Side-chain edits in a minibinder against a single-stranded DNA-binding protein

The target is a single-stranded DNA-binding protein from Fodinicola, or possibly one domain of it.

Target sequence: MTSEPLVTMTGWLATVPVIKEVRNGQVVCNFTLASTPRRYDREIQAWRDEETLFLRITCWQQMAKNVAASITKGDPIVVHGKFSIRRYEKDGQQRVSNEISAFSVGPNLEFGQAVFTRISTAPAPAQPLREAEVMAEMQETPLAA

Starting minibinder, 63 residues: SIIRRFIDAFEKAKNKEEVEAAAKDFLEEMAKENGSTISEEKMQQIINFFVDEWEEIKEAQQQ

A model of the two together, with the target as the first chain:
């Protein structure tokens, strides 16, 4: 039994957001977040960078479309969502993927400015209802241009 | 910048070996710029992660 932790992380895009249609017309966007924490090192009495963390970020449906249209490689962002570790085997090797299923993604305005464009048709219901609406709309047109 | 060079190399890669080389170069340059080190085990884990991401992207583009 496990509970998936909620995390908020900052970093920058290491890969271009890739949007695709998956089974039943669902839309997903994936990209890699690179996050480099800093720590005060008492031996040298200075701040130093820790090893960079790389996380696969997954966004669904309307947020996937918004992300693909709004941010690109190298952009600084904030991600909030559900963290998980996916373990699998490939080519005889164990593989590990650290992942966030995103609830929110935004530009990190510590490093710049952004222009916001409202999506006039977005509903406000809870996420379980939003999933039901998406399943009912499985006939949606693919977003790949 | 180091980041943009990696992203360009990743997008242009034609096979997983090119992805591995690009990821390794990127990680080594980031460690040098930040004055840090990265263990061989961690480096290989991250290289594998980028290879898997690249393969998934290529599969999505084929379809």
């Amino acid at each position: 039994m496990t509970s998936e932790p909620l995390v908020t992380m900052t970093g920058w895009l290491a890969t271009v957001p890739v949007i695709k249609e998956v089974r039943n017309g669902q839309v997903v966007c994936n990209f890699t977040l690179a996050s480099t924490p800093r720590r005060y090192d008492r031996e040298i009495q200075a701040w130093r960078d820790e090893e960079t963390l790389f996380l696969r970020i997954t966004c669904w449906q309307q947020m996937a479309k918004n992300v693909a249209a709004s941010i690109t490689k190298g952009d600084p962002i904030v991600v909030h969502g559900k963290f998980s570790i996916r373990r699998y085997e490939k080519d005889g090797q164990q593989r590990v993927s650290n992942e966030i299923s995103a609830f929110s993604v935004g530009p990190n305005l510590e490093f710049g400015q952004a222009v916001f464009t409202r999506i006039s048709t977005a509903p406000a219901p809870a996420q379980p209802l939003r999933e039901a609406e998406v399943m009912a709309e499985m006939q949606e047109t693919p977003l790949a241009a | 910048s180091i980041i943009r060079r990696f992203i360009d190399a990743f997008e242009k890669a034609k096979n997983k070996e090119e992805v591995e080389a690009a990821a390794k170069d990127f990680l080594e340059e980031m460690a040098k710029e930040n004055g840090s080190t990265i263990s061989e085990e961690k480096m290989q884990q991250i290289i594998n992660f980028f290879v898997d991401e690249w393969e998934e992207i290529k599969e999505a583009q084929q379809q």

All structures and outcomes here are computed predictions, and experiments might show something different.

With p.Ile46Val in place, the binder is predicted to roughly match its parent, the starting design. Binder Ile46, in helix 3, rests against target Phe54, and valine does the same. It is one carbon smaller but still branched and hydrophobic, which seems sufficient beside this aromatic ring. The parent, always the best design so far, keeps Ile46.

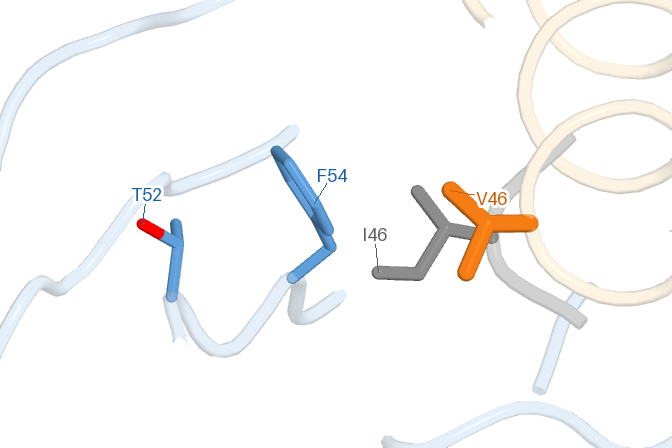
The p.Ile46Val site, with the old side chain gray, the new one orange, and target Thr52 and Phe54 blue. Throughout, dashed lines are the polar contacts of just the one model drawn; the text counts only contacts that most of the models share.

For p.Ile3Phe, the predicted outcome is much tighter binding than the parent's. In helix 1, isoleucine reaches only target Trp12, whereas phenylalanine also lies against target Ala14 and Ala34. Binder Met30 gains a contact with target Thr52 as well. The broad ring probably covers this nonpolar patch more completely. This variant becomes the parent.

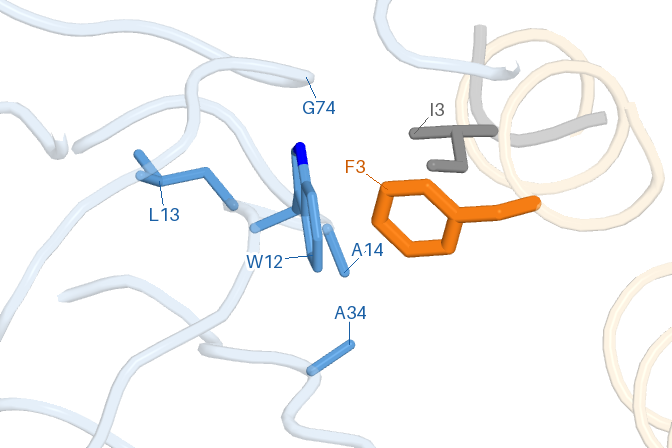
The p.Ile3Phe site with target Trp12, Leu13, Ala14, Ala34 and Gly74.

Introducing p.Glu11Trp/p.Asp52Gln is expected to lower binding sharply. In the parent, Glu11 of helix 1 forms a salt bridge with target Lys73, while Asp52 of helix 3 pairs with target Lys90 and Arg95 and hydrogen-bonds to target Tyr88. The variant cannot be placed reliably on the target. Removing negative charge opposite basic residues is a plausible cause, but the edits cannot be judged separately. Neither is kept.

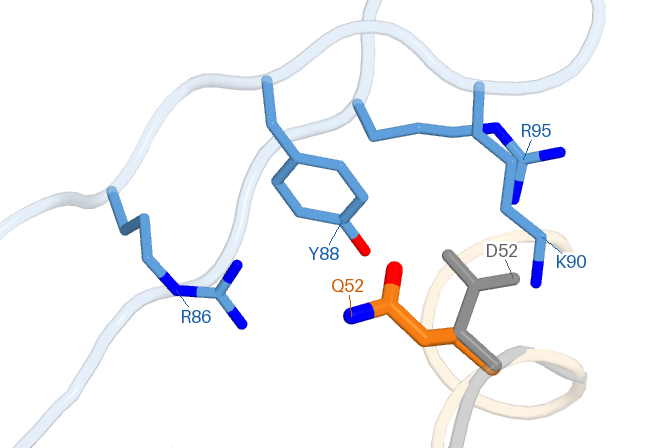
The p.Asp52Gln site, with the variant laid onto the earlier design's pose, beside target Arg86, Tyr88, Lys90 and Arg95.

As a variant of the parent, p.Glu11Leu/p.Ile57Tyr is a far weaker predicted binder. Leucine cannot supply the salt bridge from Glu11 to target Lys73, and tyrosine puts a large ring where Ile57, in helix 3, meets target Thr15 and Val18. Lost charge or crowding could be responsible, though the bound arrangement is too uncertain to say. Both edits are dropped.

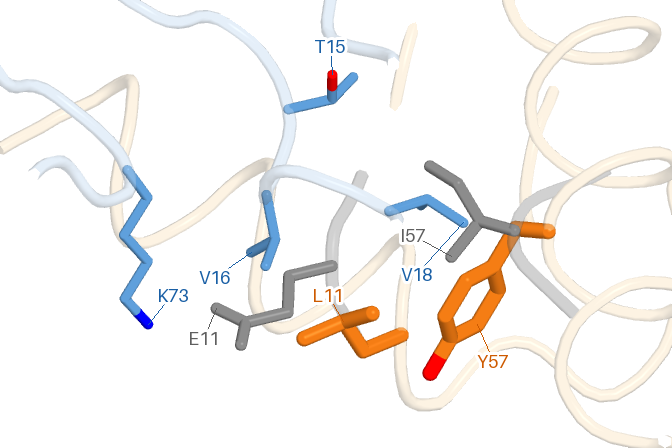
The p.Glu11Leu/p.Ile57Tyr sites with target Thr15, Val16, Val18 and Lys73.

With p.Lys42Gln in place, the binder is predicted to fall far short of the parent. Lys42, in helix 3, lies along target Glu51 and forms a salt bridge with it. Glutamine is polar but neutral, and the variant has no dependable docking position. Because this edit stands alone, it suggests that the charge pair matters. Lys42 stays.

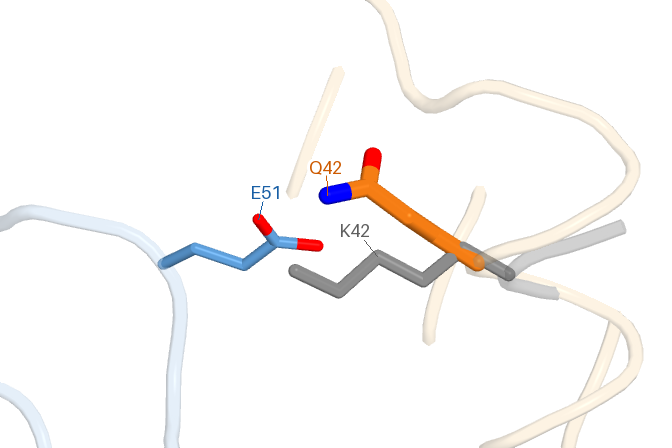
The p.Lys42Gln site with target Glu51.

For p.Glu53Phe, the computed outcome is much looser binding. Glu53, in helix 3, leans on target Arg56 and pairs with its charge. Phenylalanine instead contacts target Thr15, Asn30 and Phe31. Binder Glu11 and Phe49 pick up target Val16 and Leu55, respectively, while binder Ile57 loses target Thr15. The added contacts apparently cannot compensate for replacing a carboxylate with a nonpolar ring in polar surroundings. The parent is unchanged.

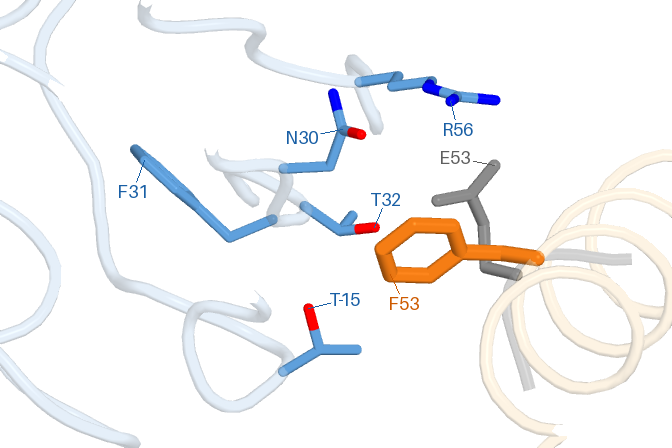
The p.Glu53Phe site with target Thr15, Asn30, Phe31, Thr32 and Arg56.

Introducing p.Phe3Leu is predicted to reduce binding greatly. Leucine still meets target Trp12 but gives up target Ala14 and Ala34, and binder Met30 loses target Thr52. These are the very contacts that arrived with phenylalanine. Since isoleucine and leucine both fare poorly by comparison, the patch seems to need the ring's size and shape as well as its hydrophobicity. Phe3 is retained.

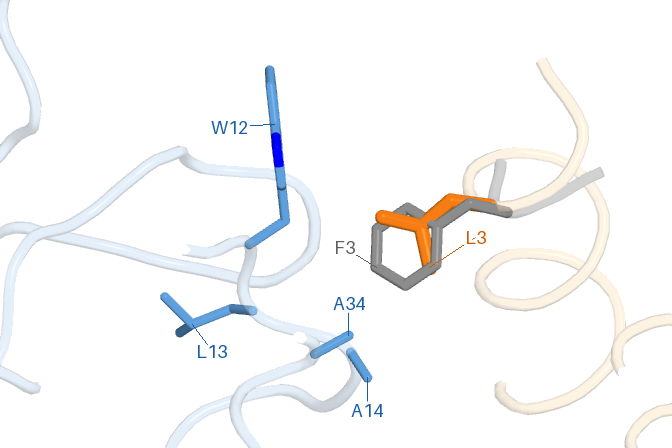
The p.Phe3Leu site with target Trp12, Leu13, Ala14 and Ala34.

As a variant of the parent, p.Ile46Ser is modelled as a much weaker binder. It puts a small polar side chain where isoleucine meets target Phe54, and no trustworthy complex emerges. Valine was tolerated here, so the likely requirement is nonpolar surface against the ring, with some freedom in size. Ile46 stays.

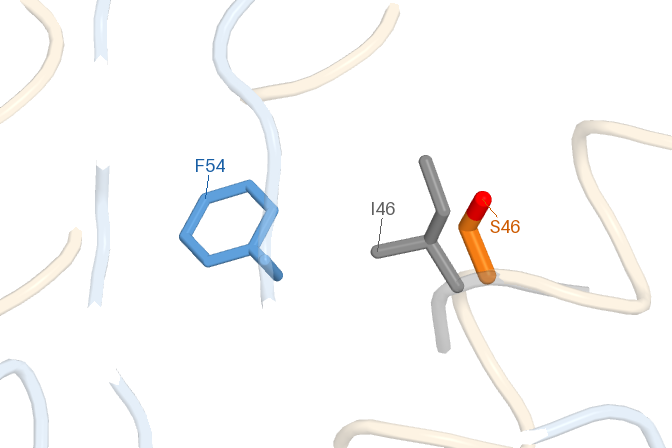
The p.Ile46Ser site with target Phe54.

With p.Arg4Tyr in place, the design is predicted to outbind the parent. Arg4, in helix 1, only grazes target Lys73 and Gly74. Tyrosine settles against Gly74 and hydrogen-bonds to its backbone, although binder Asp8 loses its salt bridge with target Lys73. Glycine leaves its backbone accessible to a ring, and removing a positive charge near the lysine may also help. This variant becomes the parent.

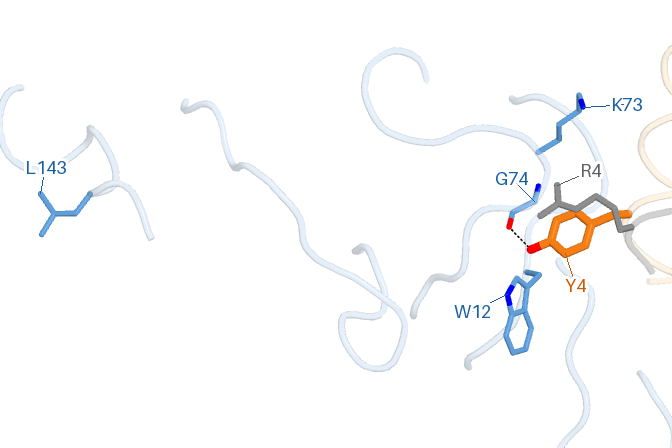
The p.Arg4Tyr site with target Trp12, Lys73, Gly74 and Leu143.

For p.Phe50Tyr/p.Glu55Arg, the prediction is far looser binding. Both positions lie in helix 3, where Phe50 sits against target Ala14, Thr32 and Phe54, and Glu55 pairs with target Lys90. The variant's placement is unresolved. Burying a hydroxyl could be costly, as could setting arginine opposite lysine, but their shares are unknown. Neither edit is carried forward.

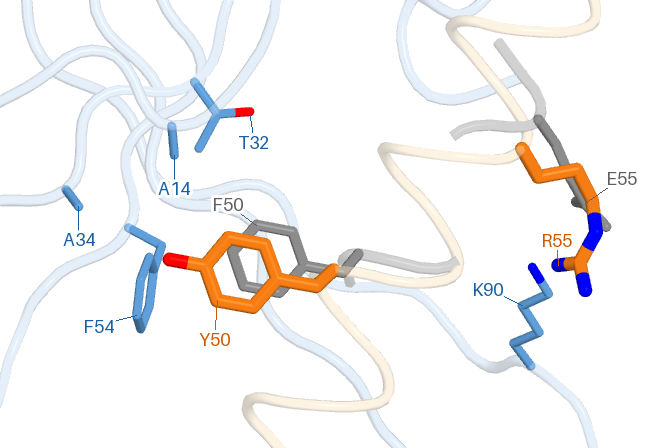
The p.Phe50Tyr/p.Glu55Arg sites with target Ala14, Thr32, Ala34, Phe54 and Lys90.

Introducing p.Phe49Ser/p.Glu53Gly is expected to weaken binding severely. In the parent's helix 3, Phe49 covers target Thr32, Phe54, Arg56 and Ser97, and Glu53 forms a salt bridge with that arginine. The edits remove both ring and charge, and glycine also tends to destabilize helices. Any of these might explain why the variant finds no convincing position on the target. The parent stands.

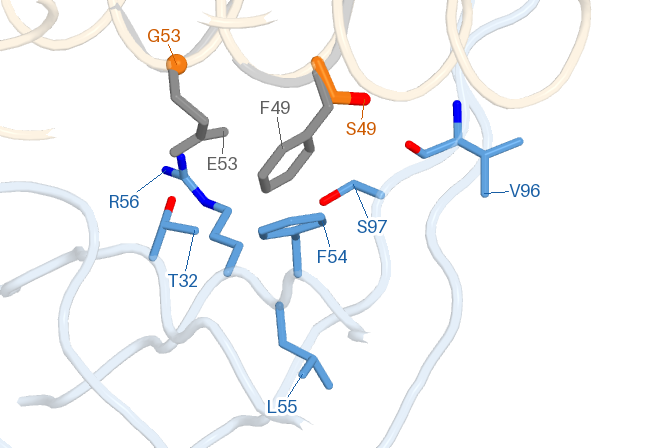
The p.Phe49Ser/p.Glu53Gly sites, with the variant laid onto the earlier design's pose, beside target Thr32, Phe54, Arg56 and Ser97.

As a variant of the parent, p.Tyr4Glu is a much weaker predicted binder. Tyrosine's packing and backbone hydrogen bond at target Gly74 disappear, and glutamate finds no lasting partner. Binder Met30 also loses target Thr52. A flexible, strongly hydrated acid is probably a poor substitute for a ring lying against this surface. Tyr4 is kept.

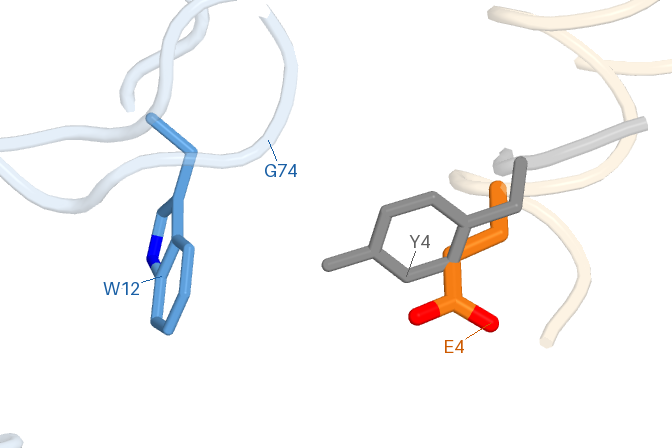
The p.Tyr4Glu site with target Trp12 and Gly74.

With p.Glu55Asn in place, the binder is predicted to underperform the parent. Glu55 forms a salt bridge with target Lys90, which the shorter, neutral asparagine hardly reaches. The loss of charge and length likely accounts for the decline, which is milder than the one at binder Lys42. Glu55 stays.

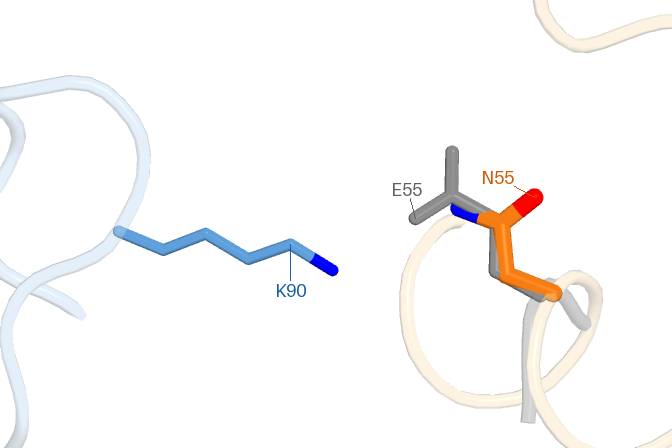
The p.Glu55Asn site with target Lys90.

For p.Ile7Ala, the computed outcome is tighter binding. Ile7, in helix 1, touches target Ala14 and Lys73, and alanine keeps both while adding target Thr15. Its neighbours adjust: binder Phe6 gains target Ala14 as binder Phe3 loses it, and binder Tyr4 and Asp8 come to rest on target Lys73. Tyr4 gives up its packing and hydrogen bond at target Gly74, so that bond seems dispensable. A smaller side chain may let the helix seat more closely. This variant becomes the parent.

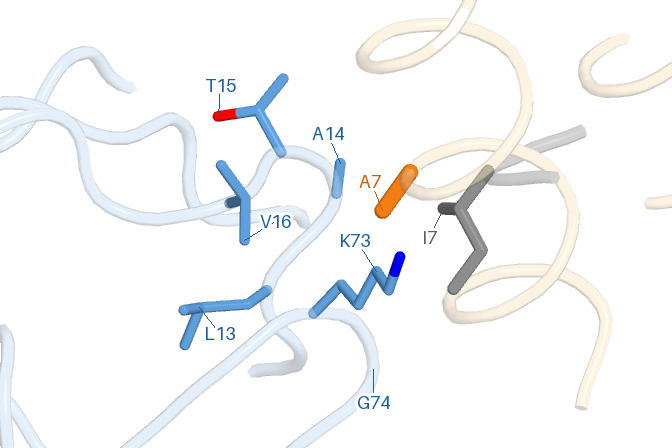
The p.Ile7Ala site with target Ala14, Thr15, Lys73 and Gly74.

Introducing p.Glu11Val/p.Glu56Asp is predicted to lower binding. Binder Glu11 contacts target Val16 and pairs with target Lys73, whereas valine merely brushes Val16. In helix 3, Glu56 forms a salt bridge with target Arg56, but aspartate holds no steady contact, perhaps because it is one carbon shorter. Binder Ala7 also loses target Ala14. Either edit could carry the cost, and both are discarded.

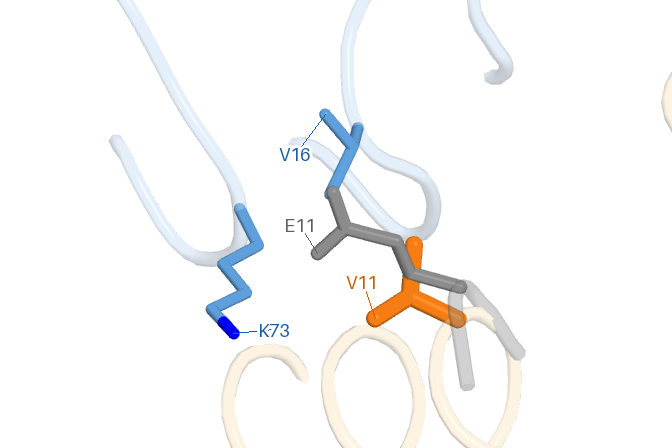
The p.Glu11Val site with target Val16 and Lys73.

As a variant of the parent, p.Asp8Glu is modelled as about equally effective. Asp8, in helix 1, both touches target Lys73 and forms a salt bridge with it. The longer glutamate keeps the contact without the bridge. This particular charge pair may contribute little, consistent with its loss in the favorable p.Arg4Tyr variant. The parent keeps Asp8.

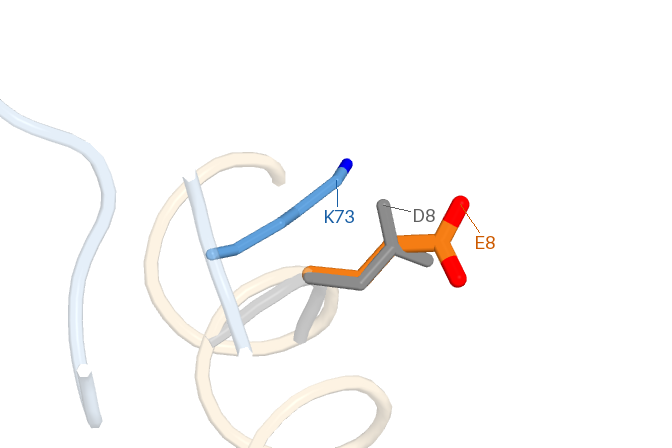
The p.Asp8Glu site with target Lys73.

With p.Phe49Trp in place, the binder is expected to be on a par with the parent. Phe49 now contacts only target Thr32. Tryptophan extends to target Arg56 and Ser97 and hydrogen-bonds to the serine. Meanwhile binder Phe50 loses target Ala14 and Thr15, and binder Glu53 no longer lies against target Arg56. The local gains and neighbouring losses may cancel. The edit is not adopted.

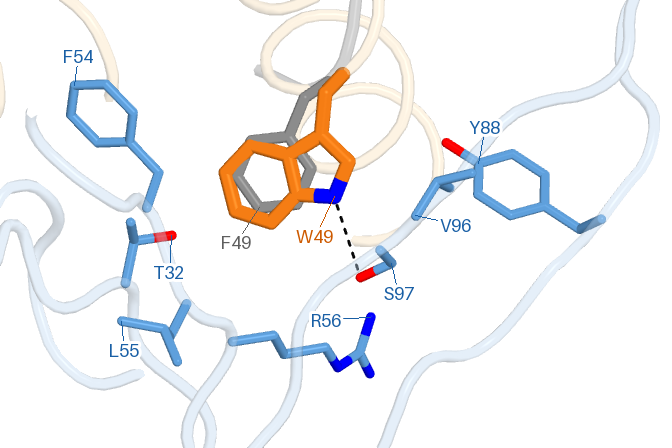
The p.Phe49Trp site with target Thr32, Phe54, Arg56 and Ser97.

For p.Tyr4Asp, the predicted outcome is much looser binding. Tyrosine rests on target Lys73, while aspartate only skims that residue and target Gly74. Binder Ala7 loses target Ala14 and Thr15, and binder Glu11 loses its bridge to Lys73. New packing of binder Lys42 on target Glu51 and binder Phe49 on target Arg56 evidently does not compensate. Both acids fare badly here despite the nearby lysine, suggesting that the ring helps position helix 1. Tyr4 stays.

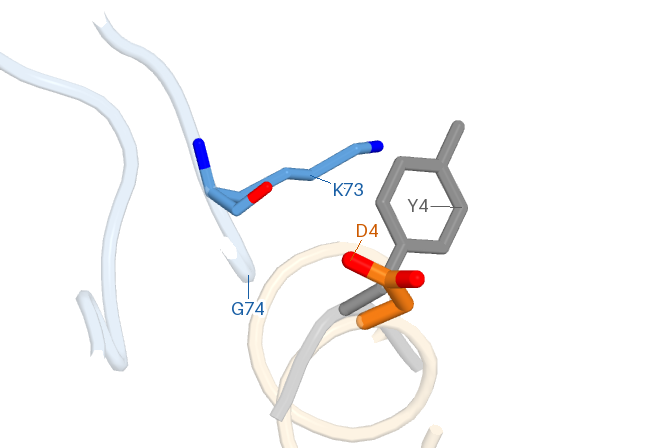
The p.Tyr4Asp site with target Lys73 and Gly74.

Introducing p.Phe10His/p.Phe49Tyr is predicted to raise binding. In helix 1, histidine preserves phenylalanine's contact with target Thr15. In helix 3, Tyr49 stays against target Thr32 and adds a hydrogen bond to it. Binder Glu53 leaves target Arg56, giving up the salt bridge, to lie against Thr15 and hydrogen-bond to both threonines. This polar network plausibly suits their hydroxyl groups, though neither edit can be credited alone. Both are carried forward.

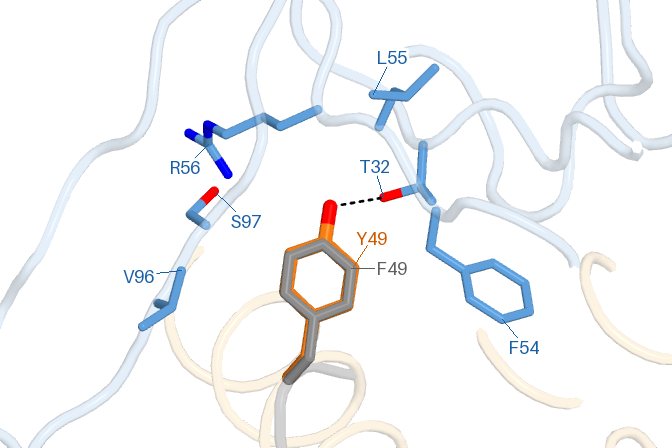
The p.Phe49Tyr site with target Thr32, Phe54, Arg56 and Ser97.

That variant is the best design overall. It carries p.Ile3Phe/p.Arg4Tyr/p.Ile7Ala/p.Phe10His/p.Phe49Tyr, is predicted to bind far better than the starting design, and has a confidently modelled interface.

Final sequence: SIFYRFADAHEKAKNKEEVEAAAKDFLEEMAKENGSTISEEKMQQIINYFVDEWEEIKEAQQQ

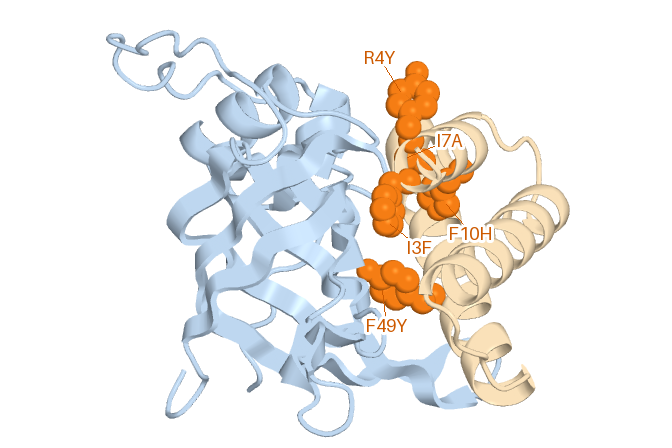
The whole final complex, with the target pale blue, the binder pale orange, and side chains that differ from the start as orange spheres.

In binder helix 1, the predictions favor phenylalanine at position 3 against target Trp12 and Ala34, tyrosine at position 4 beside target Lys73, and a small alanine at position 7 facing target Ala14 and Thr15. Around target Phe54 they favor nonpolar side chains, supplied by binder Ile46 and Phe50 together with the unedited Phe26, Leu27 and Met30 of helix 2. Valine also serves at position 46. Near target Thr15 and Thr32, they favor hydrogen-bonding groups, as in binder Glu53 and Tyr49, the latter tested only alongside His10.

The predictions also favor complementary charges, most clearly binder Lys42 opposite target Glu51 and binder Glu55 opposite target Lys90. Binder Glu11 pairs with target Lys73, Asp52 with target Lys90 and Arg95, and Glu56 with target Lys20 and Arg56, but these acids were changed only in combination with other edits, so their individual worth is less certain.

The changes to avoid, by these predictions, are isoleucine or leucine at binder position 3, an acid at 4, a small polar residue at 46, a nonpolar ring at 53, and neutral replacements for the charges at 42 and 55.